User: I have a nanobody designed against a bacterial phosphoribosyl-ATP pyrophosphatase.

Target sequence: MDTIKKLFATIKQRQKYRPKESYTAELFKKGTDEITKKIGEEAIEVIIAGKNKDKEEITYEMADLWYHCLVLLAHSDITPEDIYGELEKRFK

Starting nanobody: QLQLVESGGGLVQAGGSMRLSCAASGSISYLGMGWHRQAPGKQRELVAAITKDGTKYDDSVKGRFTISRDNTKNTVYLQMNSLKVEDTAVYYCARWDPYLGEASYWGQGTQVTVSS

This is the structural model for those sequences.
Amino acid sequence: MDTIKKLFATIKQRQKYRPKESYTAELFKKGTDEITKKIGEEAIEVIIAGKNKDKEEITYEMADLWYHCLVLLAHSDITPEDIYGELEKRFK
Amino acid sequence: QLQLVESGGGLVQAGGSMRLSCAASGSISYLGMGWHRQAPGKQRELVAAITKDGTKYDDSVKGRFTISRDNTKNTVYLQMNSLKVEDTAVYYCARWDPYLGEASYWGQGTQVTVSS
């Protein structure tokens, strides 16, 4: 049900505890430049998947993009709920 | 649900080589895949993983083991060279999430025994 909420909570735990050999902990260690670089790389993969018109590929690459966006939010002390609030303004 | 079946294990002398295979019931083209092993009395540990971004190896096997995949056959391989008695374990194939460092869809395992 709340997959984004569960995933975000897990990402926050990686941020807090910084386990050894953790991909996500290493992203937090390297900071904004690396996190935003990964967002850009995954966005390019989404573009390629979209041009291929492959539903599986689109789903896979979009999920990878969302993952790295959530890492940026955590790094910036922003929550998915903050994003939902911004999006809700579009329906006013 | 993805099903994984390992094969290729057995008895081998130290210094020898062995190749493990993992047959998947469906496409693995977009999945991270990994080999884990569990020695007697120890916890299951990641040995090697292959993702879209490359390969990863536990330090104890680096240079000796090679993970590879054939997406047209939905199969993952583990080539094990220069085997040591310490490599004795049940080897498991699994889907592997590189971002969270977590495995799922475990196979039943194949025994590898290295004798001196």
């Amino acid at each position: 049900m709340d997959t984004i909420k569960k995933l975000f909570a897990t990402i926050k735990q990686r941020q807090k505890y910084r386990p050894k050999e953790s991909y996500t902990a290493e992203l937090f260690k390297k900071g904004t430049d690396e996190i935003t670089k990964k967002i850009g790389e995954e966005a390019i993969e989404v573009i390629i998947a979209g041009k291929n018109k492959d539903k599986e590929e689109i789903t896979y690459e979009m999920a990878d993009l969302w993952y790295h966006c959530l890492v940026l939010l955590a790094h910036s002390d922003i929550t998915p709920e903050d994003i939902y609030g911004e999006l809700e303004k579009r329906f006013k | 649900q993805l099903q994984l079946v390992e094969s290729g294990g057995g008895l081998v002398q130290a210094g020898g080589s062995m190749r493990l295979s993992c047959a998947a019931s469906g496409s693995i083209s977009y999945l991270g895949m990994g080999w884990h092993r569990q020695a007697p009395g120890k916890q299951r540990e990641l040995v090697a993983a292959i993702t879209k971004d490359g390969t990863k190896y536990d330090d104890s096997v680096k240079g000796r083991f090679t993970i590879s995949r054939d997406n047209t056959k939905n199969t993952v391989y583990l080539q094990m060279n220069s085997l040591k008695v310490e490599d004795t374990a049940v080897y498991y194939c699994a889907r592997w999430d590189p971002y969270l460092g977590e495995a799922s869809y475990w196979g039943q395992g194949t025994q590898v025994t290295v004798s001196s």

How does it sit on the target?

Advisor: Its loops meet a largely helical, acidic surface. Numbering runs sequentially along each chain, without an antibody scheme. In CDR1, Y30 lies against target E56, E57 and Y60 and hydrogen-bonds to D54. In CDR2, K52 forms salt bridges with target E42, E61 and D64.

In CDR3, Y99 nestles among target Y23, D64, Y67 and H68, hydrogen-bonding to D64 and, through its backbone, to T24. Binder L100 rests on target L7 and Y67, and binder E102 pairs with target R14. All structures and binding outcomes here are computed, not measured.

User: What does Y30->F + Y99->S do to the nanobody?

Advisor: It is predicted to bind about as well as the start, which stays in place. F30 keeps the packing but loses the bond to target D54. S99 retains the hydrogen bonds to target T24 and D64, which may help it substitute for the ring.

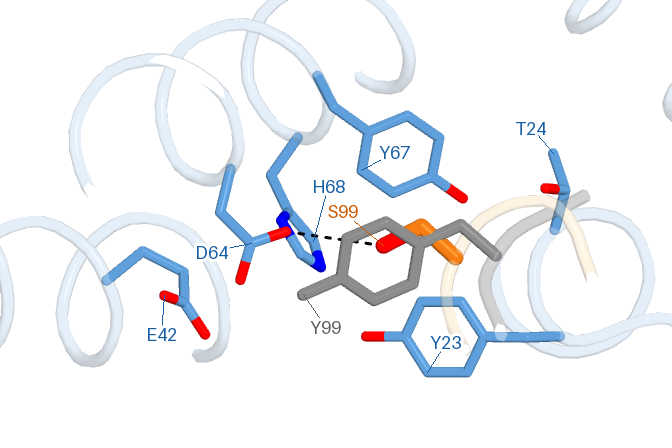
Y99->S near target Y23, T24 and D64, with the old side chain gray, the new one orange and target residues blue. Here and below, any dashes link polar atoms that lie close in one sampled model; the discussion ignores those that don't recur across predictions.

User: And L100->D + E102->D?

Advisor: This variant is predicted to bind worse than the start. It has no reliable placement, but a carboxylate plausibly suits the nonpolar patch at target L7 and Y67 less well than leucine.

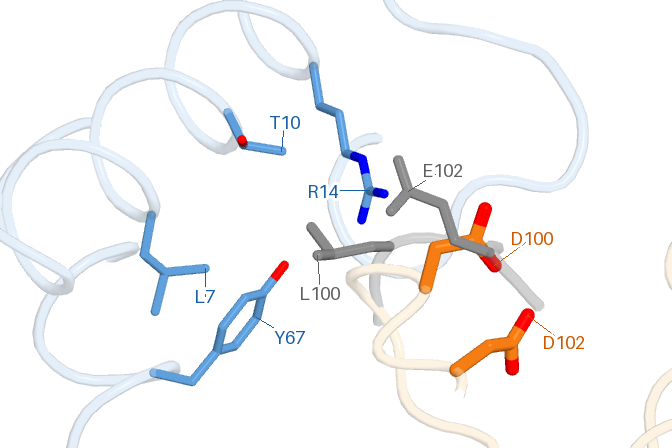
L100->D + E102->D beside target L7, R14 and Y67.

User: How about K52->H + E102->W?

Advisor: It comes out behind the start in the prediction. Both positions give up their salt bridges: H52 only grazes target E45, and W102 brushes T10 and R14. The binder's G32 gains a backbone bond to target Y60, while L100 leaves target L7. Lost charge pairing is a likely cost.

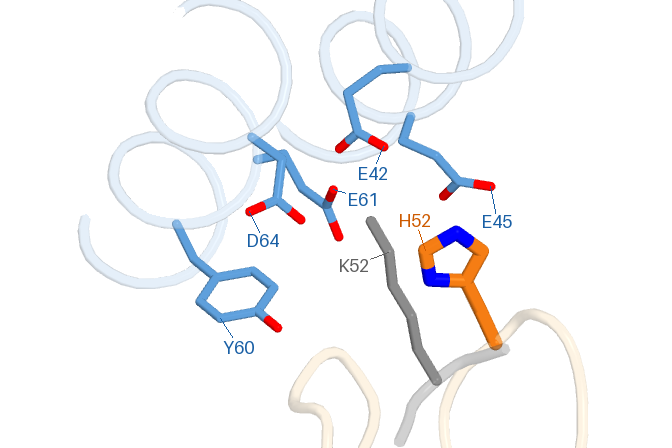
K52->H among target E42, E45, E61 and D64.

User: What happens with Y30->V + L100->F?

Advisor: The pair is computed to be unfavorable relative to the start, and its pose is uncertain. Valine may cover too little of target E56, E57 and Y60, or phenylalanine may crowd the space by L7.

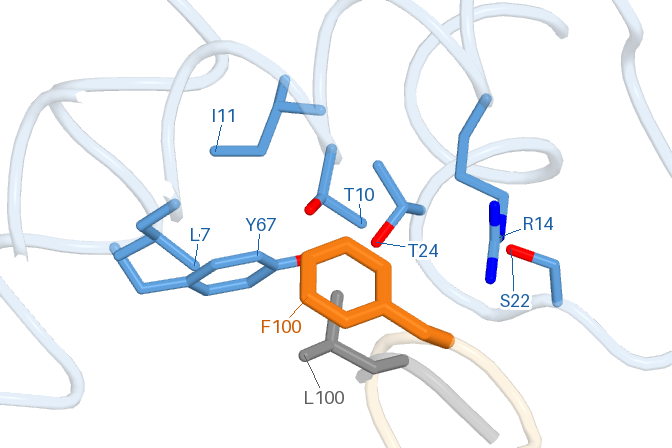
L100->F near target L7, R14 and Y67.

User: And D53->Y + E102->V?

Advisor: The prediction is level with the start, so neither swap is kept. Binder D53 has no stable partner, whereas Y53 leans on target Y23 and hydrogen-bonds to E42. V102 loses the salt bridge to target R14. The effects may cancel, or both may be small.

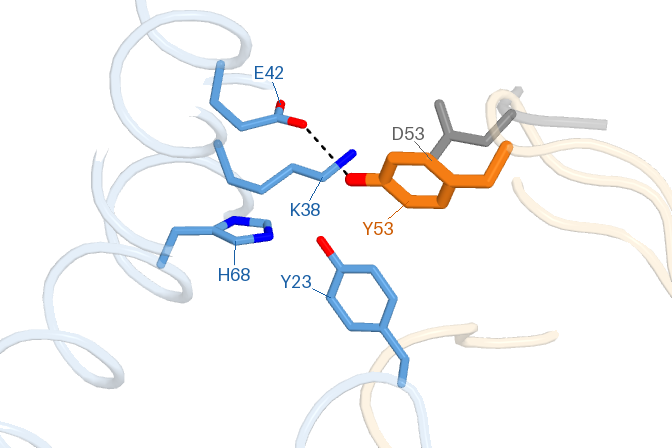
D53->Y beside target Y23 and E42.

User: What about Y30->Q + K52->Y?

Advisor: It is far inferior to the start by the score. No dependable pose emerges, but the swaps remove both the ring against target Y60 and the positive charge facing E42, E61 and D64.

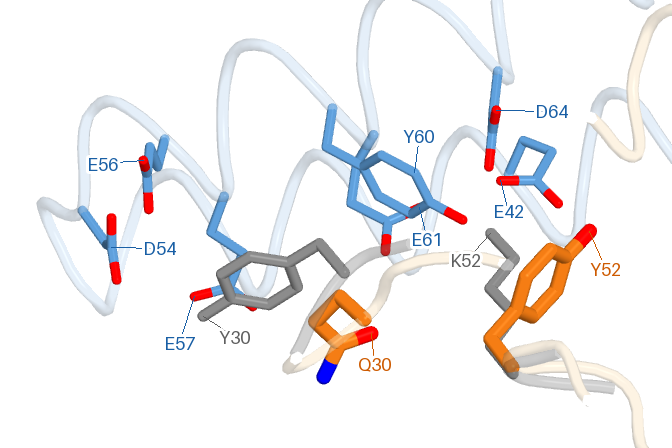
Y30->Q + K52->Y laid onto the earlier pose, near target E42, Y60, E61 and D64.

User: How does D53->Y + K56->T fare?

Advisor: Predicted binding is essentially unchanged, and the start remains the best design so far. Y53 again bonds to target E42, while binder position 56 makes no lasting contact with either side chain. The extra bond seems to add little.

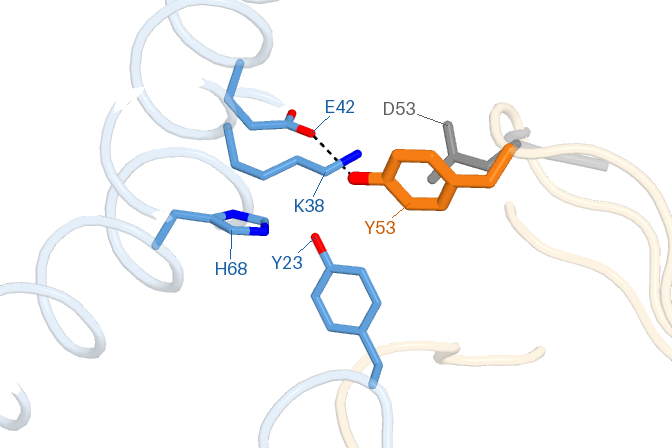
D53->Y with target Y23, K38 and E42.

User: And Y30->N + Y99->V?

Advisor: This variant is predicted to bind far worse than the start and cannot be placed with confidence. Both rings are gone, and valine, unlike the earlier serine, offers target D64 no side-chain hydrogen bond. Either swap could be responsible.

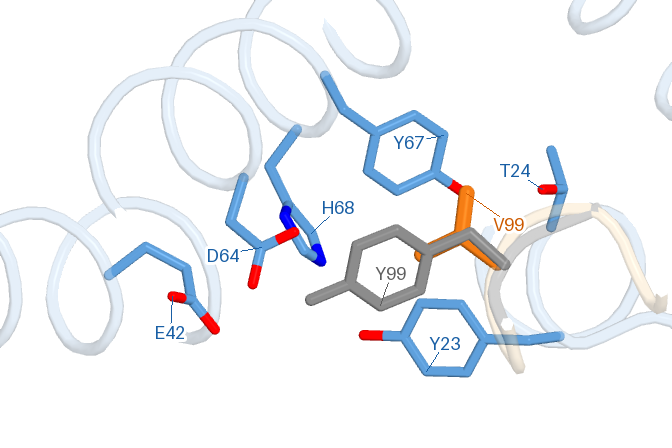
Y99->V among target Y23, D64, Y67 and H68.

User: What does L31->P + D53->E do?

Advisor: It comes out ahead of the start in the prediction and becomes the best design so far. Neither old residue has a steady contact. Now P31 grazes target Y60, E53 sits near the like-charged target E42, and L100 slips off target L7. These contacts do not explain the gain.

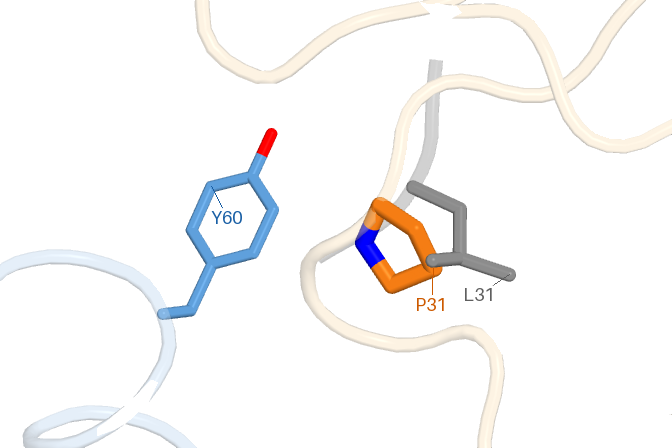
L31->P beside target Y60.

User: On that design, what about S27->R + Y99->F?

Advisor: The swaps are predicted to destabilize the complex greatly. R27 turns serine's hydrogen bond with target E56 into a salt bridge, and L100 regains target L7. F99 keeps the ring's packing but loses the bond to target D64. A nonpolar ring against that carboxylate may be costly, though R27 could also contribute.

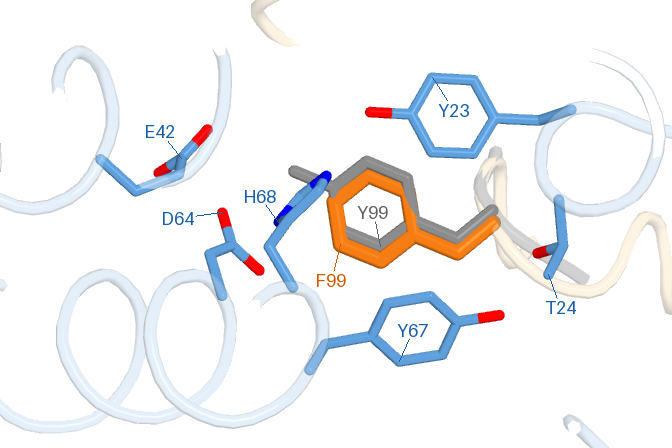
Y99->F near target Y23, D64, Y67 and H68.

User: And K52->M + L100->V?

Advisor: This is computed to be highly unfavorable, with no trustworthy pose. Methionine approaches lysine's length but cannot form its salt bridges to the target's acids, and valine may fall short of target Y67.

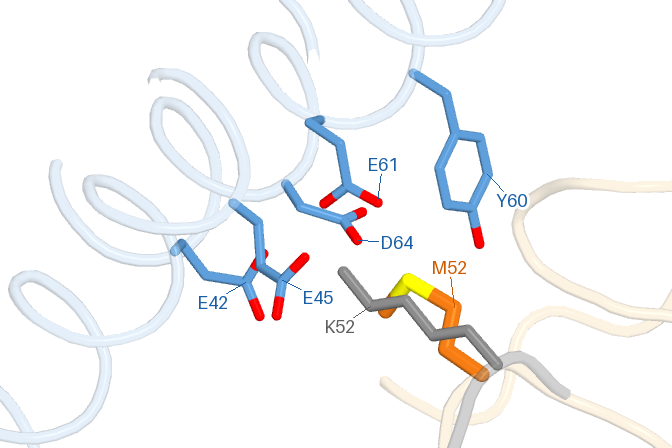
K52->M laid onto the earlier pose, facing target E42, E61 and D64.

User: How about W96->Y + G101->E?

Advisor: It is predicted to bind better, and both swaps carry forward. Where G101 has no steady partner, E101 lies against target S22 and hydrogen-bonds to the backbone of Y23. Binder L100 also returns to target L7. Position 96 has no lasting contact before or after, so E101 is the likelier contributor, although Y96 might shape the loop.

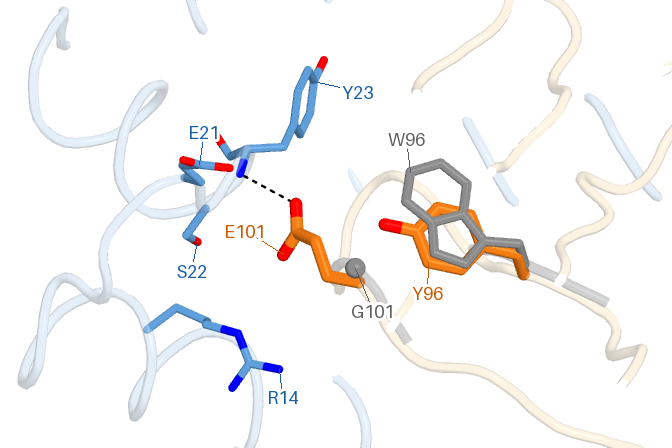
G101->E + W96->Y with target R14, S22 and Y23.

User: What happens with P98->I + Y99->N?

Advisor: It falls far behind the best design so far in the prediction, and its placement is unclear. P98 only brushes target Y23 but may stiffen the loop. Y99, though no longer bonded to target D64 in the parent design, supplies broad packing that asparagine probably cannot match.

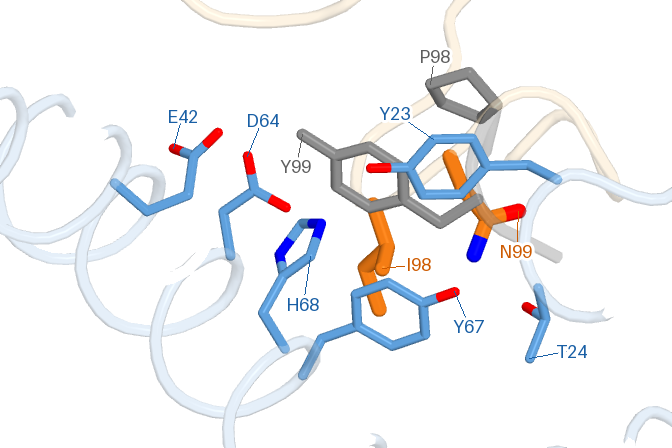
P98->I + Y99->N near target Y23, D64 and Y67.

User: And Y30->F + Y99->D?

Advisor: This variant is predicted to bind far worse, and no reliable pose is available. Since F30 is tolerated alongside S99 in the starting design, suspicion falls on D99, which would bring a negative charge up to target D64.

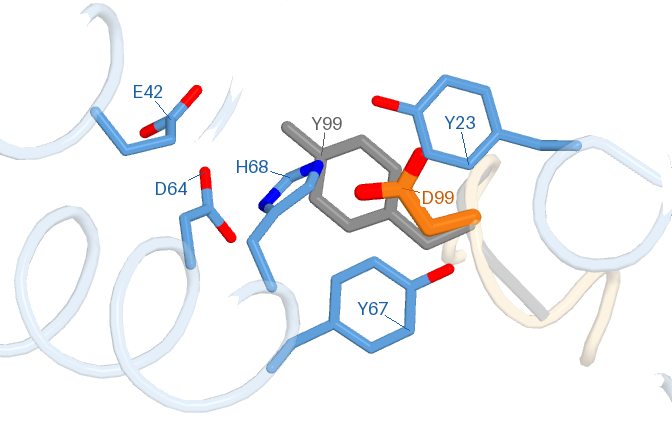
Y99->D laid onto the earlier pose, near target E42, D64 and Y67.

User: What about Y30->R + R95->Y?

Advisor: By the score, it is far inferior. R30 forms salt bridges with target E57 and E61 but gives up tyrosine's contacts with D54 and E56, and Y95 loses arginine's light touch on target Y60. Elsewhere, binder E53 pairs with target K38, and S27 loses its bond to target E56. Added salt bridges apparently cannot offset the other changes.

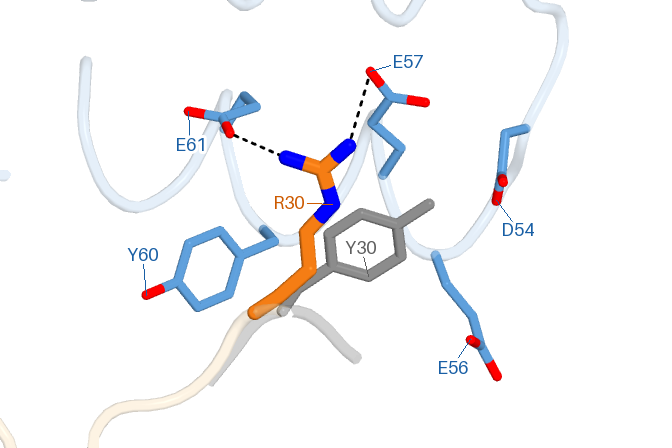
Y30->R among target D54, E56, E57, Y60 and E61.

User: How does Y99->D + E101->N fare?

Advisor: It is predicted to destabilize the complex severely, leaving the pose unresolved. Aspartate would again face the acidic target D64, and the shorter asparagine may miss glutamate's bond to the backbone of target Y23.

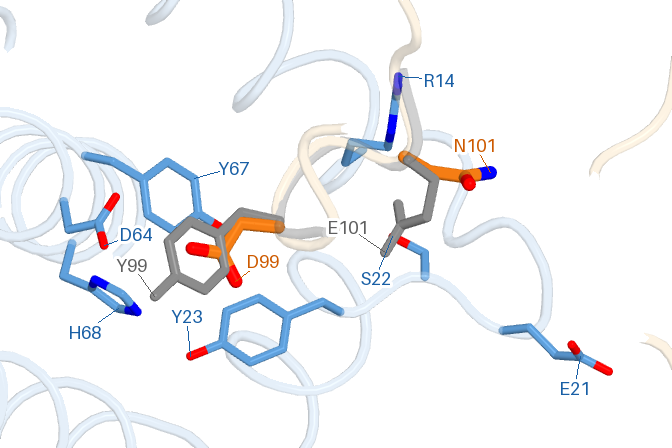
Y99->D + E101->N laid onto the earlier pose, with target S22, Y23 and D64.

User: And G32->S + E101->N?

Advisor: The pair is computed to be strongly unfavorable, without a dependable structure. Binder G32 skims target Y60, so even a small side chain might crowd it, while N101 may lose the hold on target S22 and Y23.

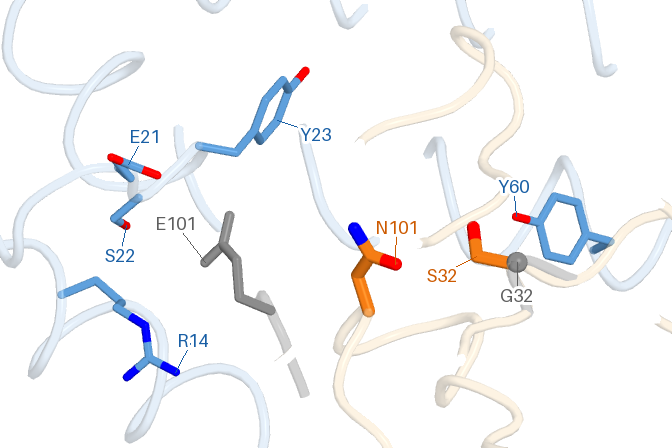
G32->S + E101->N laid onto the earlier pose, near target S22, Y23 and Y60.

User: What does P31->L + Y99->R do?

Advisor: It is superior by the score and becomes the best design so far. R99 keeps tyrosine's packing against target Y23, Y67 and H68 and adds salt bridges to E42 and D64. The restored L31 rests on target Y60, which proline only grazes. Binder E101 gains a salt bridge to target R14, while S27 and Y30 lose their bonds to target E56 and D54, respectively. Arginine's long, positively tipped chain seems suited to this aromatic, acidic pocket, but neither swap is tested alone.

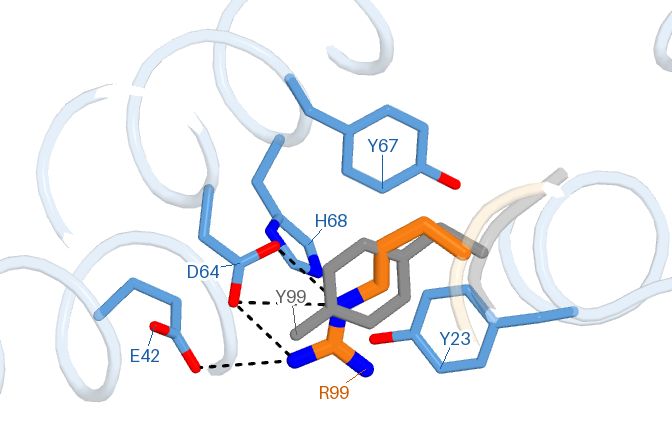
Y99->R among target Y23, E42, D64, Y67 and H68.

User: And L31->Y + E101->N?

Advisor: It comes out far behind in the prediction, with no credible pose. Tyrosine may be too bulky beside target Y60, and neutral N101 cannot keep the salt bridge to target R14.

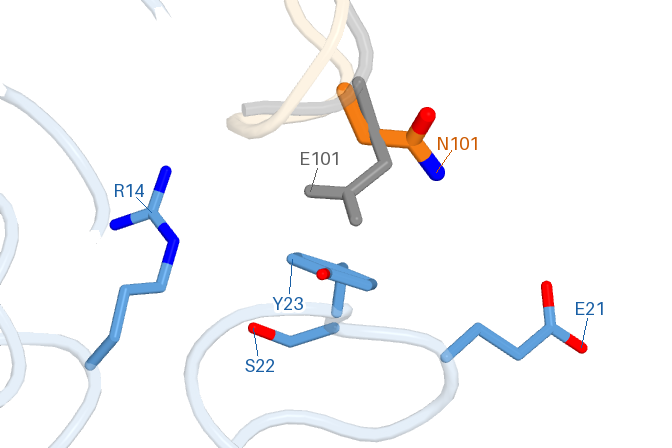
E101->N beside target R14, S22 and Y23.

User: Which design is best overall?

Advisor: The one carrying D53->E + W96->Y + Y99->R + G101->E. It is predicted to bind far better than the start, with a confidently modelled interface.

Its sequence: QLQLVESGGGLVQAGGSMRLSCAASGSISYLGMGWHRQAPGKQRELVAAITKEGTKYDDSVKGRFTISRDNTKNTVYLQMNSLKVEDTAVYYCARYDPRLEEASYWGQGTQVTVSS

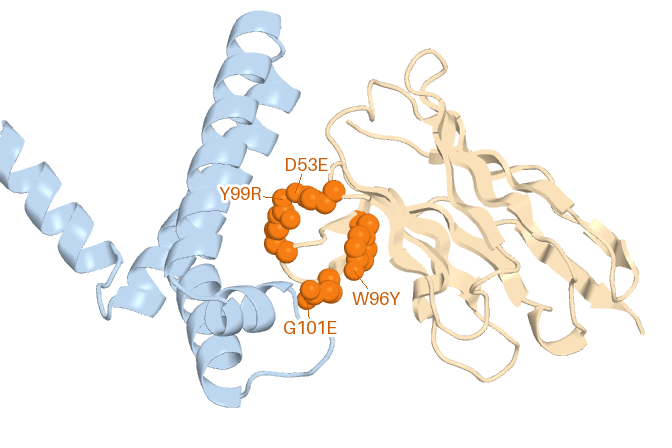
The whole final complex, with the target pale blue, the binder pale orange and side chains that differ from the start as orange spheres.

User: What does this target want from a binder?

Advisor: The predictions favor positive charge aimed at the target's acidic cluster: binder K52 against E42, E45 and E61, and binder R99 against E42 and D64, where it also packs on target Y23, Y67 and H68. Around target Y60, they favor an aromatic ring at binder position 30, with leucine or proline at 31 and probably glycine at 32. In CDR3, they also favor leucine at 100 against target L7, and glutamate at 101 reaching target R14 and the backbone of Y23.

Variants fare poorly in the predictions when they remove the charge at 52, put an acid or a wholly nonpolar residue at 99, lose the ring at 30, replace L100, or change E101 to asparagine. Because the swaps all come in pairs, these preferences are inferred from recurring patterns.